# Point mutations in a nanobody designed against a cold-shock protein

The starting design was a nanobody (VHH) of 125 residues, modelled against the β-sheet surface of a cold-shock protein from Alphaproteobacteria. All structures and binding outcomes described here were computed, not measured.

Target sequence: MAKGKVKWFNAAKGYGFIQPEDGDKDIFVHVSALQEAGIESLQDDQPIEYELIDGRDGRQMAGHLKPS

Starting design: EVQLVESGGGVVQPGGSLRLSCAASGFTSNDTFMYWYRQAAGIERELIASITPDGSTKYVDSVKGRFTISRDNSENTMYLQMNSLRAEDTGLYYCAKEDSVREYGEYYPLPFDYWGQGTLVTVSS

Predicted complex (target, then binder):
Amino acid sequence: MAKGKVKWFNAAKGYGFIQPEDGDKDIFVHVSALQEAGIESLQDDQPIEYELIDGRDGRQMAGHLKPS
Amino acid sequence: EVQLVESGGGVVQPGGSLRLSCAASGFTSNDTFMYWYRQAAGIERELIASITPDGSTKYVDSVKGRFTISRDNSENTMYLQMNSLRAEDTGLYYCAKEDSVREYGEYYPLPFDYWGQGTLVTVSS
């Protein structure tokens, strides 16, 4: 599990970004990952744990979310 | 409305060539990642080729050197040139468009892609 903080999450758009604790590049998170984890909403700067999910073309996103 | 229509499939002998077309509407083909997949009977769909908005291409090893993906932006159409066809290339060929969003100059995939109905390629003597 990686750790970070929610940079922002836009409920109307259905996605947002996580700032990793140990990295520079923000990680994309889609609302489907919130739904999978039973999370209703995310707040800016909220601590969160996540796993990097590898997709097509080497593009990664956050999954298996766990609020801290 | 996003639509993808494949064409160019048919029956061809081993060693032959076919060019598949994917006519796109409802979006601009060079603004998104696009893909070719194939499905043989009884097997899951296999990603075989991709093209990025910038025109970079990737292929799986089984088709590398034989298949070429390309795009004609003036016709909003993607192509798959298939050379040196083999019996194992037989299957239903689909083009696909990534559903994605753009932030910070990057493309991020959403869970659902758009698909055509497929065009059948049969390699048989």
């Amino acid at each position: 599990m990686a750790k970070g903080k929610v940079k922002w999450f836009n409920a109307a758009k259905g996605y947002g970004f996580i700032q990793p604790e140990d990295g520079d590049k923000d990680i994309f998170v889609h609302v489907s990952a919130l739904q999978e984890a039973g999370i209703e909403s995310l707040q800016d700067d909220q601590p969160i744990e996540y796993e990097l999910i590898d997709g097509r073309d080497g593009r990664q996103m956050a999954g298996h979310l766990k609020p801290s | 409305e996003v639509q993808l229509v494949e064409s160019g499939g048919g029956v061809v002998q081993p060693g032959g060539s076919l060019r598949l077309s994917c006519a796109a509407s409802g979006f601009t083909s060079n603004d998104t990642f696009m893909y070719w997949y194939r499905q043989a009977a009884g097997i899951e769909r296999e990603l075989i080729a991709s093209i990025t908005p910038d025109g970079s291409t990737k292929y799986v090893d089984s088709v590398k050197g034989r298949f070429t993906i390309s795009r004609d932006n003036s016709e909003n159409t993607m192509y798959l040139q298939m050379n040196s066809l083999r019996a194992e290339d037989t299957g239903l060929y689909y083009c696909a468009k990534e559903d994605s969003v753009r932030e910070y100059g990057e493309y991020y995939p959403l869970p659902f892609d758009y698909w055509g109905q497929g065009t059948l390629v049969t390699v048989s003597s």

Residues are numbered sequentially along each chain, not by an antibody scheme. The binder's CDR3 lay across an aromatic patch formed by target Trp8, Tyr15, Phe17, Phe28 and His30, touching it through Val101, Glu103, Tyr104, Tyr108, Leu110 and Pro111. Glu103 also formed a salt bridge with target Lys13. A second, charged patch, made of target Arg56, Asp57 and Arg59, met binder Phe33 and Tyr35 from CDR1, Tyr37 from the framework, and Glu98, Tyr107, Pro109 and Asp113 from CDR3.

At each step, a script made one mutation in the best design so far, called the reference. A mutation was carried forward only if the variant outranked that reference.

Step 1. The computed binding call for V101K, in CDR3, was a large loss. Val101 had rested against the rings of target Tyr15 and Phe28, whereas the lysine variant could not be placed reliably on the target. A long, charged side chain was probably a poor substitute for a compact hydrophobic one at this aromatic site. The starting design remained the reference.

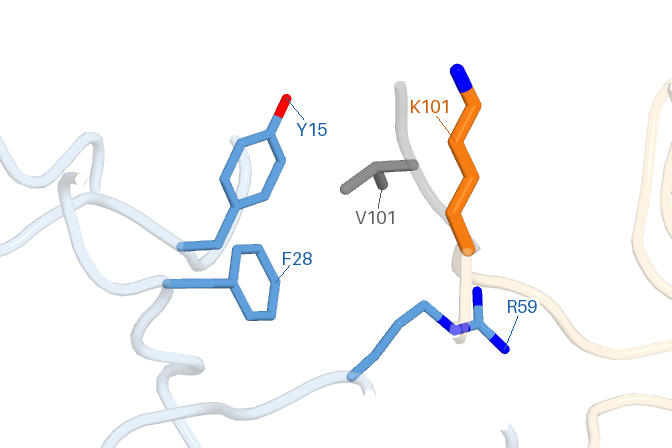
V101K laid onto the reference pose, with the old side chain in gray, the new one in orange, and target Tyr15, Phe28 and Arg59 in blue. The close-ups each come from a single predicted structure, whose polar contacts are dashed; some don't hold up in repeat predictions, and the text doesn't count them.

Step 2. The predicted verdict on Y104F, in CDR3, was reduced binding. Tyr104 had packed against target Phe17 and hydrogen-bonded to target Trp8. Phenylalanine, which lacks the hydroxyl, kept only the packing, and binder Glu103 also lost its contact with Trp8. This suggested that a ring here sat better with a polar anchor. Tyr104 was retained.

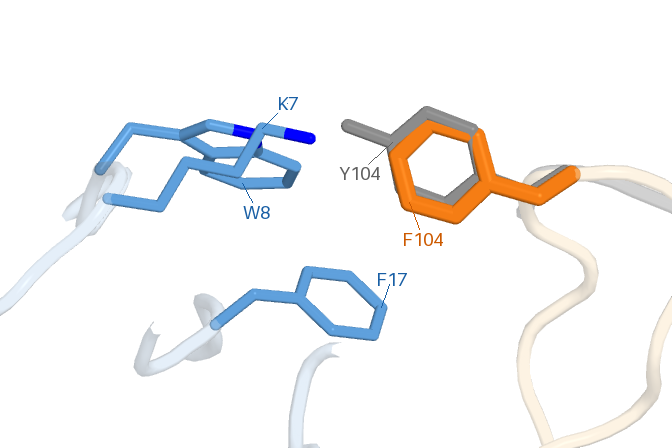
Y104F beside target Lys7, Trp8 and Phe17.

Step 3. Modelled binding after M34D, in CDR1, was better than that of the reference. Neither residue made steady contact with the target, but the interface shifted elsewhere. Binder Glu106 gained a salt bridge with target Lys25, and binder Glu98 gained packing against target Arg56 while losing its salt bridge with target Arg59. Binder Phe33 and Tyr35 both lost contact with target Asp57. The benefit was presumably indirect, and these mixed changes did not clearly explain it. M34D was carried forward.

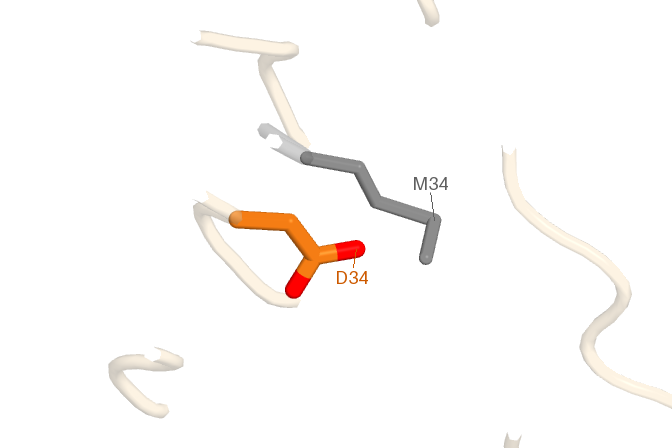
M34D, with no target residue near enough to be drawn.

Step 4. Benchmarked against the new reference, the CDR3 variant E103P ranked far lower for predicted binding. Glu103 had lain against target Trp8, Tyr15 and Phe17, with a hydrogen bond to Tyr15 and a salt bridge to target Lys13. The variant yielded no dependable complex. Proline can make neither of those polar side-chain interactions, and its constrained backbone may also have distorted the loop. The mutation was discarded.

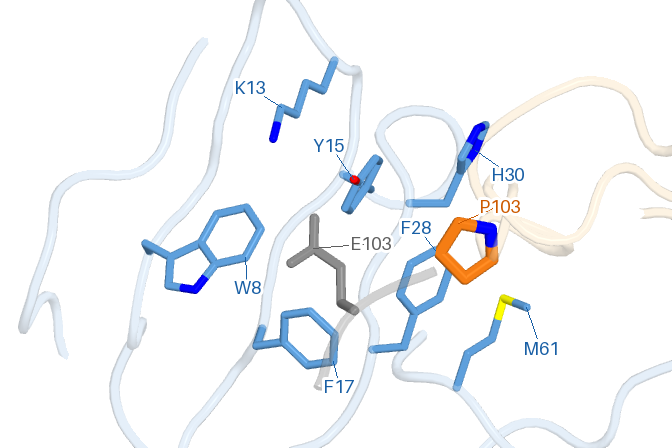
E103P laid onto the reference pose, among target residues including Trp8, Lys13, Tyr15 and Phe17.

Step 5. V101D was predicted to weaken binding greatly. With aspartate in place of the valine that had touched target Tyr15 and Phe28, the binder's position became uncertain. Stripping water from a carboxylate is costly, and aromatic faces offer little in return, which probably contributed to the loss. Val101 was kept.

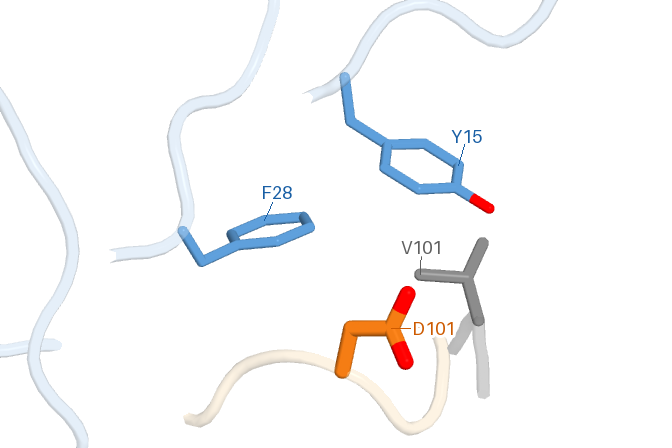
V101D superimposed on the reference pose, next to target Tyr15 and Phe28.

Step 6. With Y104W, affinity for the target was expected to decrease. Tryptophan preserved the contact with target Phe17 but not the hydrogen bond to target Trp8. The indole is bulkier than a phenol and holds its polar group in a different place, so it apparently could not reproduce the fit of tyrosine. The reference was unchanged.

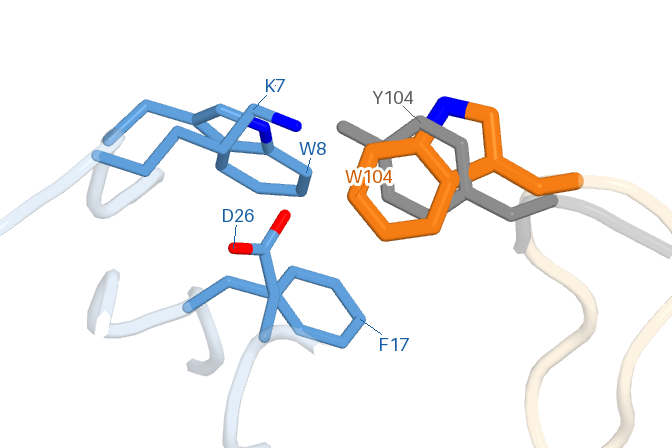
Y104W with target Lys7, Trp8, Phe17 and Asp26.

Step 7. The computed binding call for D113E, in CDR3, was essentially no change. Both acids formed a salt bridge with target Arg56, and the longer glutamate also packed against it. The charge pair seemed to tolerate either length, with no evident benefit from the added contact. Asp113 stayed in place.

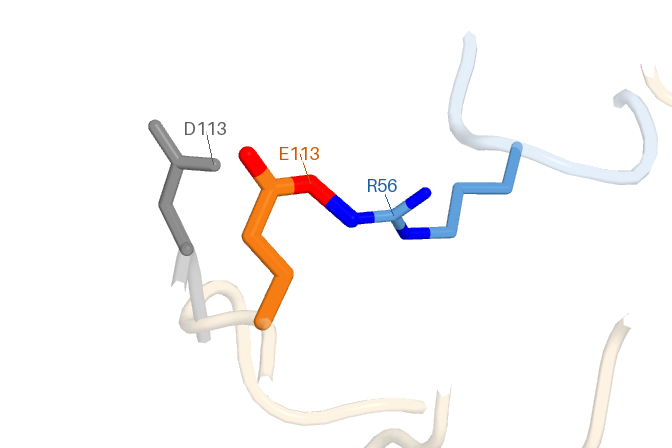
D113E beside target Arg56.

Step 8. The predicted verdict on V101T was sharply reduced binding. Threonine has nearly the shape of valine, with a hydroxyl replacing one methyl group, yet no reliable binding mode emerged. The site formed by target Tyr15 and Phe28 therefore appeared to disfavor even an uncharged polar group. The mutation was dropped.

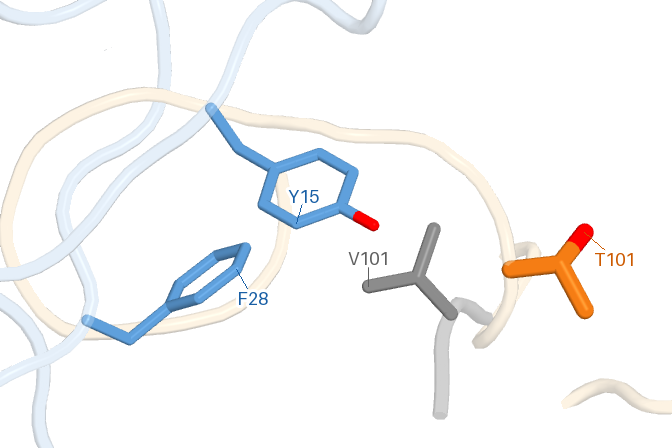
V101T laid onto the reference pose, with target Tyr15 and Phe28.

Step 9. Modelled binding after Y104T was about on par with that of the reference. The short threonine made no steady target contact, giving up both the hydrogen bond to Trp8 and the packing against Phe17. Elsewhere, binder Pro109 gained packing against target Arg59. That may have compensated, although the contacts did not fully explain why removing the ring cost less than altering it. The mutation was not adopted.

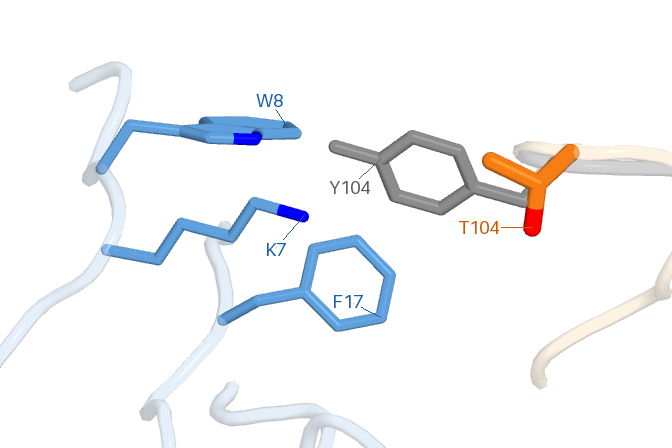
Y104T near target Lys7, Trp8 and Phe17.

Step 10. Compared with the reference, the Y104R variant ranked far lower for predicted binding. Where tyrosine had engaged target Trp8 and Phe17, arginine left the complex too uncertain for contacts to be assigned. One possible cause was the introduction of a long, positively charged side chain near target Lys7. Tyr104 was again retained.

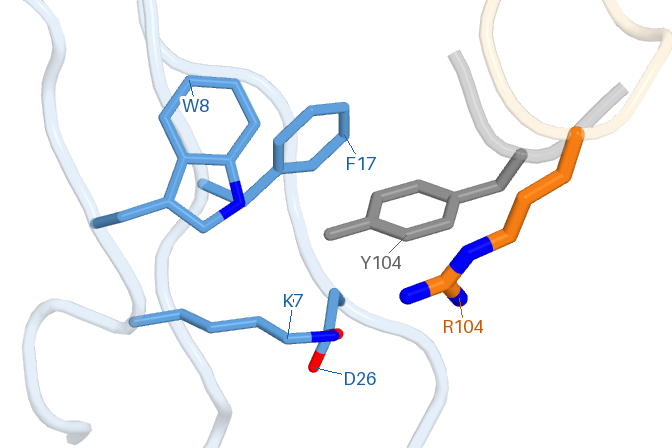
Y104R superimposed on the reference pose, with target Lys7, Trp8, Phe17 and Asp26.

Step 11. K58N, in CDR2, was predicted to strengthen binding. Lysine and asparagine each made only glancing contact with target Asp57, so the mutation sacrificed no steady salt bridge. Binder Pro109 gained packing against target Arg59. A shorter, neutral side chain may have let the binder settle better on the charged patch, though the local contacts gave no clear reason. K58N joined M34D in the reference.

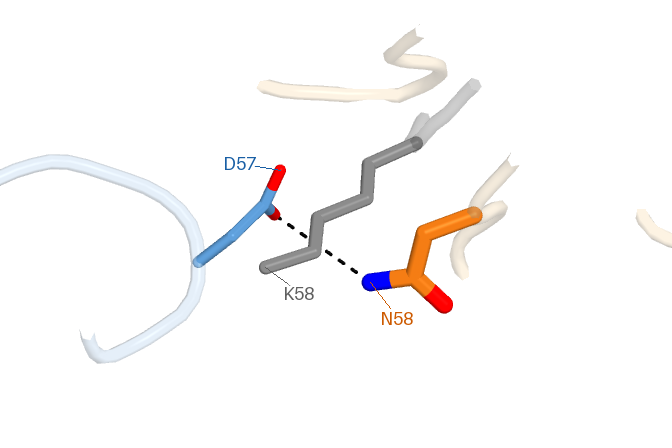
K58N beside target Asp57.

Step 12. When Y104F was made in this updated reference, affinity was expected to fall steeply. Phenylalanine again stayed against target Phe17 and lost the hydrogen bond to target Trp8. A new contact between binder Trp115 and target Arg56 did not rescue the variant. The result supported the inference that a ring at this position needed its hydroxyl, and the mutation was rejected.

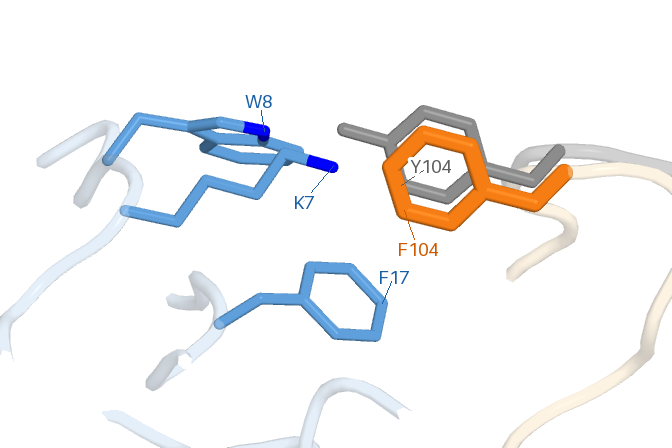
Y104F in the design carrying M34D and K58N, with target Lys7, Trp8 and Phe17.

Step 13. The computed binding call for E98Q, in CDR3, was a gain. Glu98 had packed against target Arg56 and formed a salt bridge with it, whereas Gln98 made a hydrogen bond to it. Binder Leu47 also came to rest against Arg56, and binder Tyr104 gained a hydrogen bond to target Lys7. Because binder Asp113 already paired with Arg56, a neutral amide may have served the arginine at a lower desolvation cost than a second acid. E98Q was carried forward.

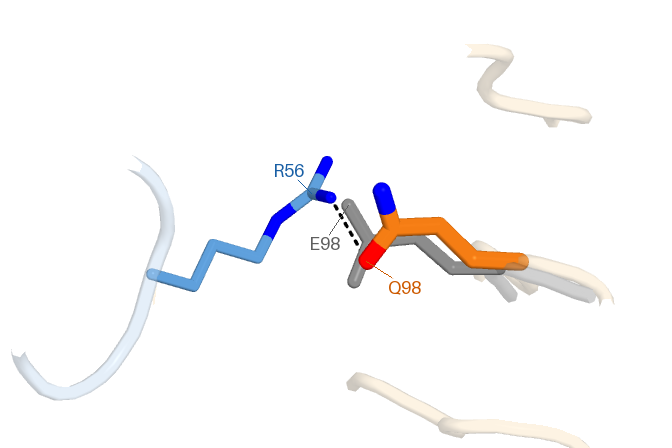
E98Q beside target Arg56.

Step 14. The predicted verdict on E103V was greatly reduced binding. Valine still touched target Trp8, Tyr15 and Phe17, but the salt bridge to target Lys13 and the hydrogen bond to Tyr15 were gone. Binder Tyr104 also lost its bond to target Lys7. Packing alone thus seemed insufficient here, which pointed to an important role for the carboxylate. Glu103 was kept.

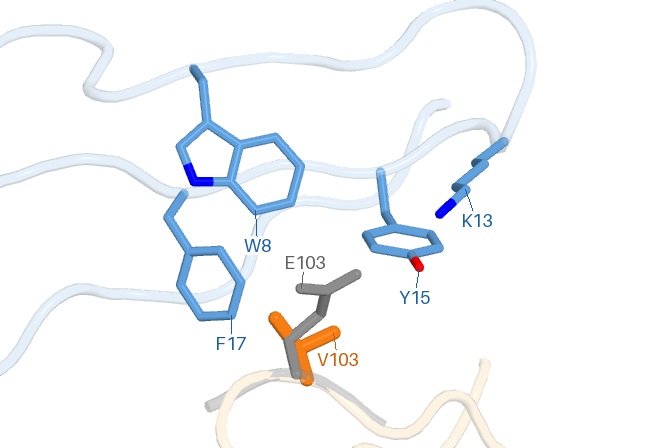
E103V among target Trp8, Lys13, Tyr15 and Phe17.

Step 15. Modelled binding after F33E, in CDR1, was far worse than that of the reference. Phe33 had lain against target Arg59, but the glutamate ended up near the like charge of target Asp57. Binder Ser50 and Asn58, both hydrogen-bonded to Asp57 in this reference, lost those bonds, and binder Leu47 parted from target Arg56. A backbone hydrogen bond gained between binder Tyr107 and Arg59 did not offset this. Charge repulsion and lost packing were the likely causes, and the mutation was discarded.

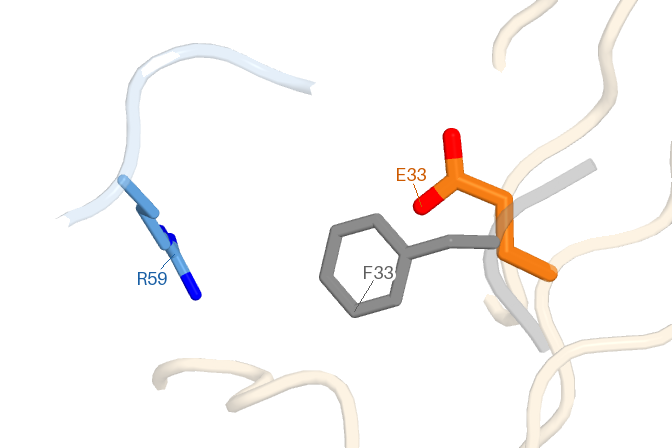
F33E next to target Arg59.

Step 16. Benchmarked against the current reference, the Y104T variant ranked lower for predicted binding. Threonine again made no steady target contact, but the tyrosine it replaced now bonded to target Lys7 as well as Trp8, while still touching Phe17. That extra bond may explain why a mutation that was neutral in step 9 carried a cost here. The reference stood.

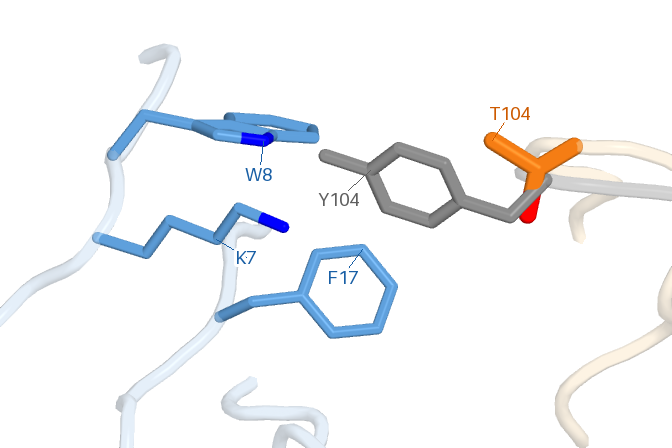
Y104T in the design carrying M34D, K58N and E98Q, with target Lys7, Trp8 and Phe17.

Step 17. E103R was predicted to weaken binding severely. Arginine kept the packing against target Trp8 and Phe17 but lost all contact with target Tyr15, along with the salt bridge to target Lys13. Reversing the charge probably also turned attraction to that lysine into repulsion. Glu103 was retained.

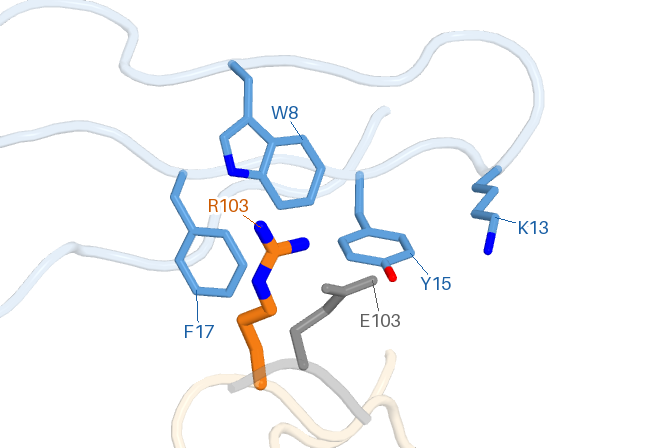
E103R with target Trp8, Lys13, Tyr15 and Phe17.

Step 18. With Y35F, in CDR1, affinity was expected to drop sharply. Both rings packed against target Arg56, but hydrogen bonds disappeared elsewhere: those from binder Asn58, Gln98 and Tyr104 to target Asp57, Arg56 and Lys7, respectively. The Tyr35 hydroxyl had no steady bond to the target in the reference, so its own contacts did not explain the loss. It may have helped to organize neighboring polar groups. The mutation was not kept.

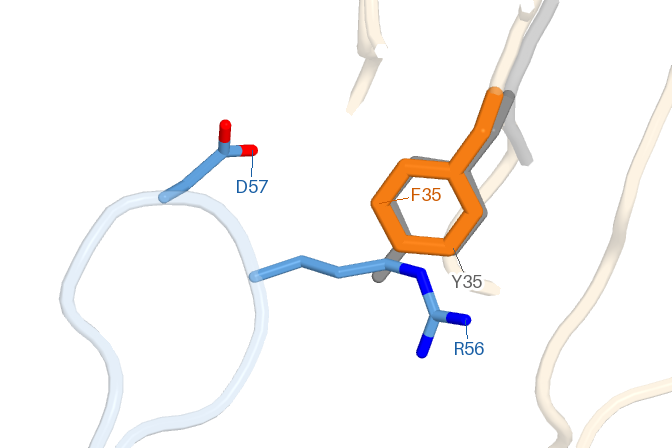
Y35F beside target Arg56 and Asp57.

Step 19. The computed binding call for V101F was a large loss. Phenylalanine is hydrophobic and could in principle stack with target Tyr15 and Phe28, the partners of Val101, but the variant had no well-defined position on the target. The ring was probably too large for the space that valine filled. Val101 remained.

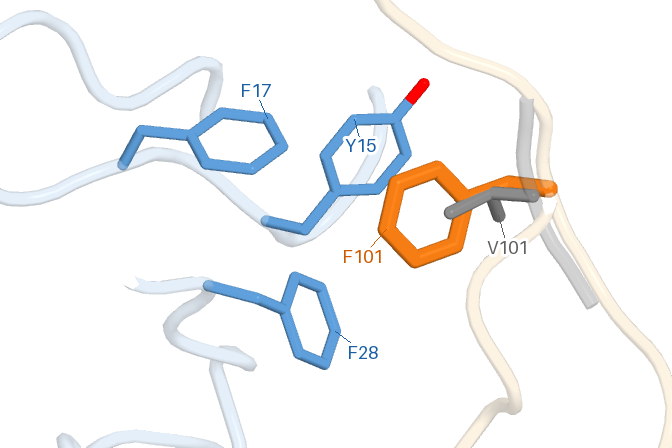
V101F laid onto the reference pose, with target Tyr15, Phe17 and Phe28.

The best design overall was the one obtained in step 13, carrying M34D, K58N and E98Q. It ranked far above the starting design for predicted binding, and its interface was modelled with confidence.

Final design: EVQLVESGGGVVQPGGSLRLSCAASGFTSNDTFDYWYRQAAGIERELIASITPDGSTNYVDSVKGRFTISRDNSENTMYLQMNSLRAEDTGLYYCAKQDSVREYGEYYPLPFDYWGQGTLVTVSS

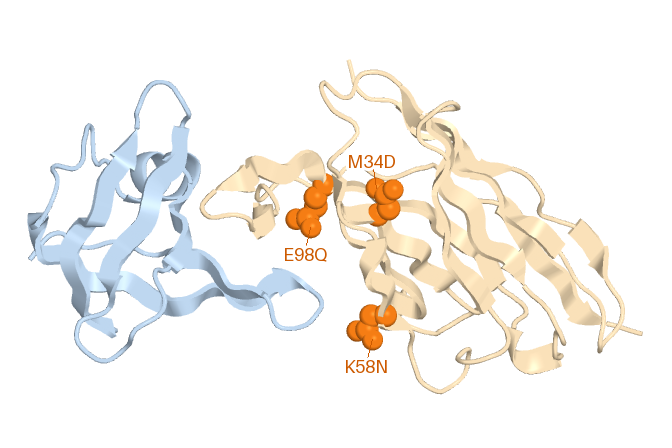
The final complex, with the target in pale blue, the binder in pale orange, and the side chains introduced by M34D, K58N and E98Q as orange spheres.

On the target's aromatic patch, the predictions favored keeping the original CDR3 residues. Binder position 101 called for a compact, nonpolar side chain against target Tyr15 and Phe28, since charged, polar and bulky replacements for valine all fared far worse. Position 103 favored glutamate, which combined packing with polar bonds to target Lys13 and Tyr15, over proline, valine or arginine. Position 104 favored tyrosine, which reached target Lys7, Trp8 and Phe17. Other rings and arginine were disfavored there, and threonine matched tyrosine only in an earlier reference. Binder Tyr108, Pro111 and Phe112 covered more of this patch but were not tested.

On the charged patch, the predictions favored surrounding target Arg56 with a tyrosine at binder position 35, a neutral amide at 98 and an acid of either length at 113, alongside the untested Tyr37 and Leu47. Near target Asp57 and Arg59, they preferred phenylalanine to glutamate at binder position 33 and asparagine to lysine at 58. Aspartate was preferred to methionine at 34, apparently through an indirect effect. By these predictions, a binder for this target should avoid polarity or extra bulk at 101, like charges beside target Lys13 or Asp57, and the loss of the tyrosine hydroxyls at 35 and 104.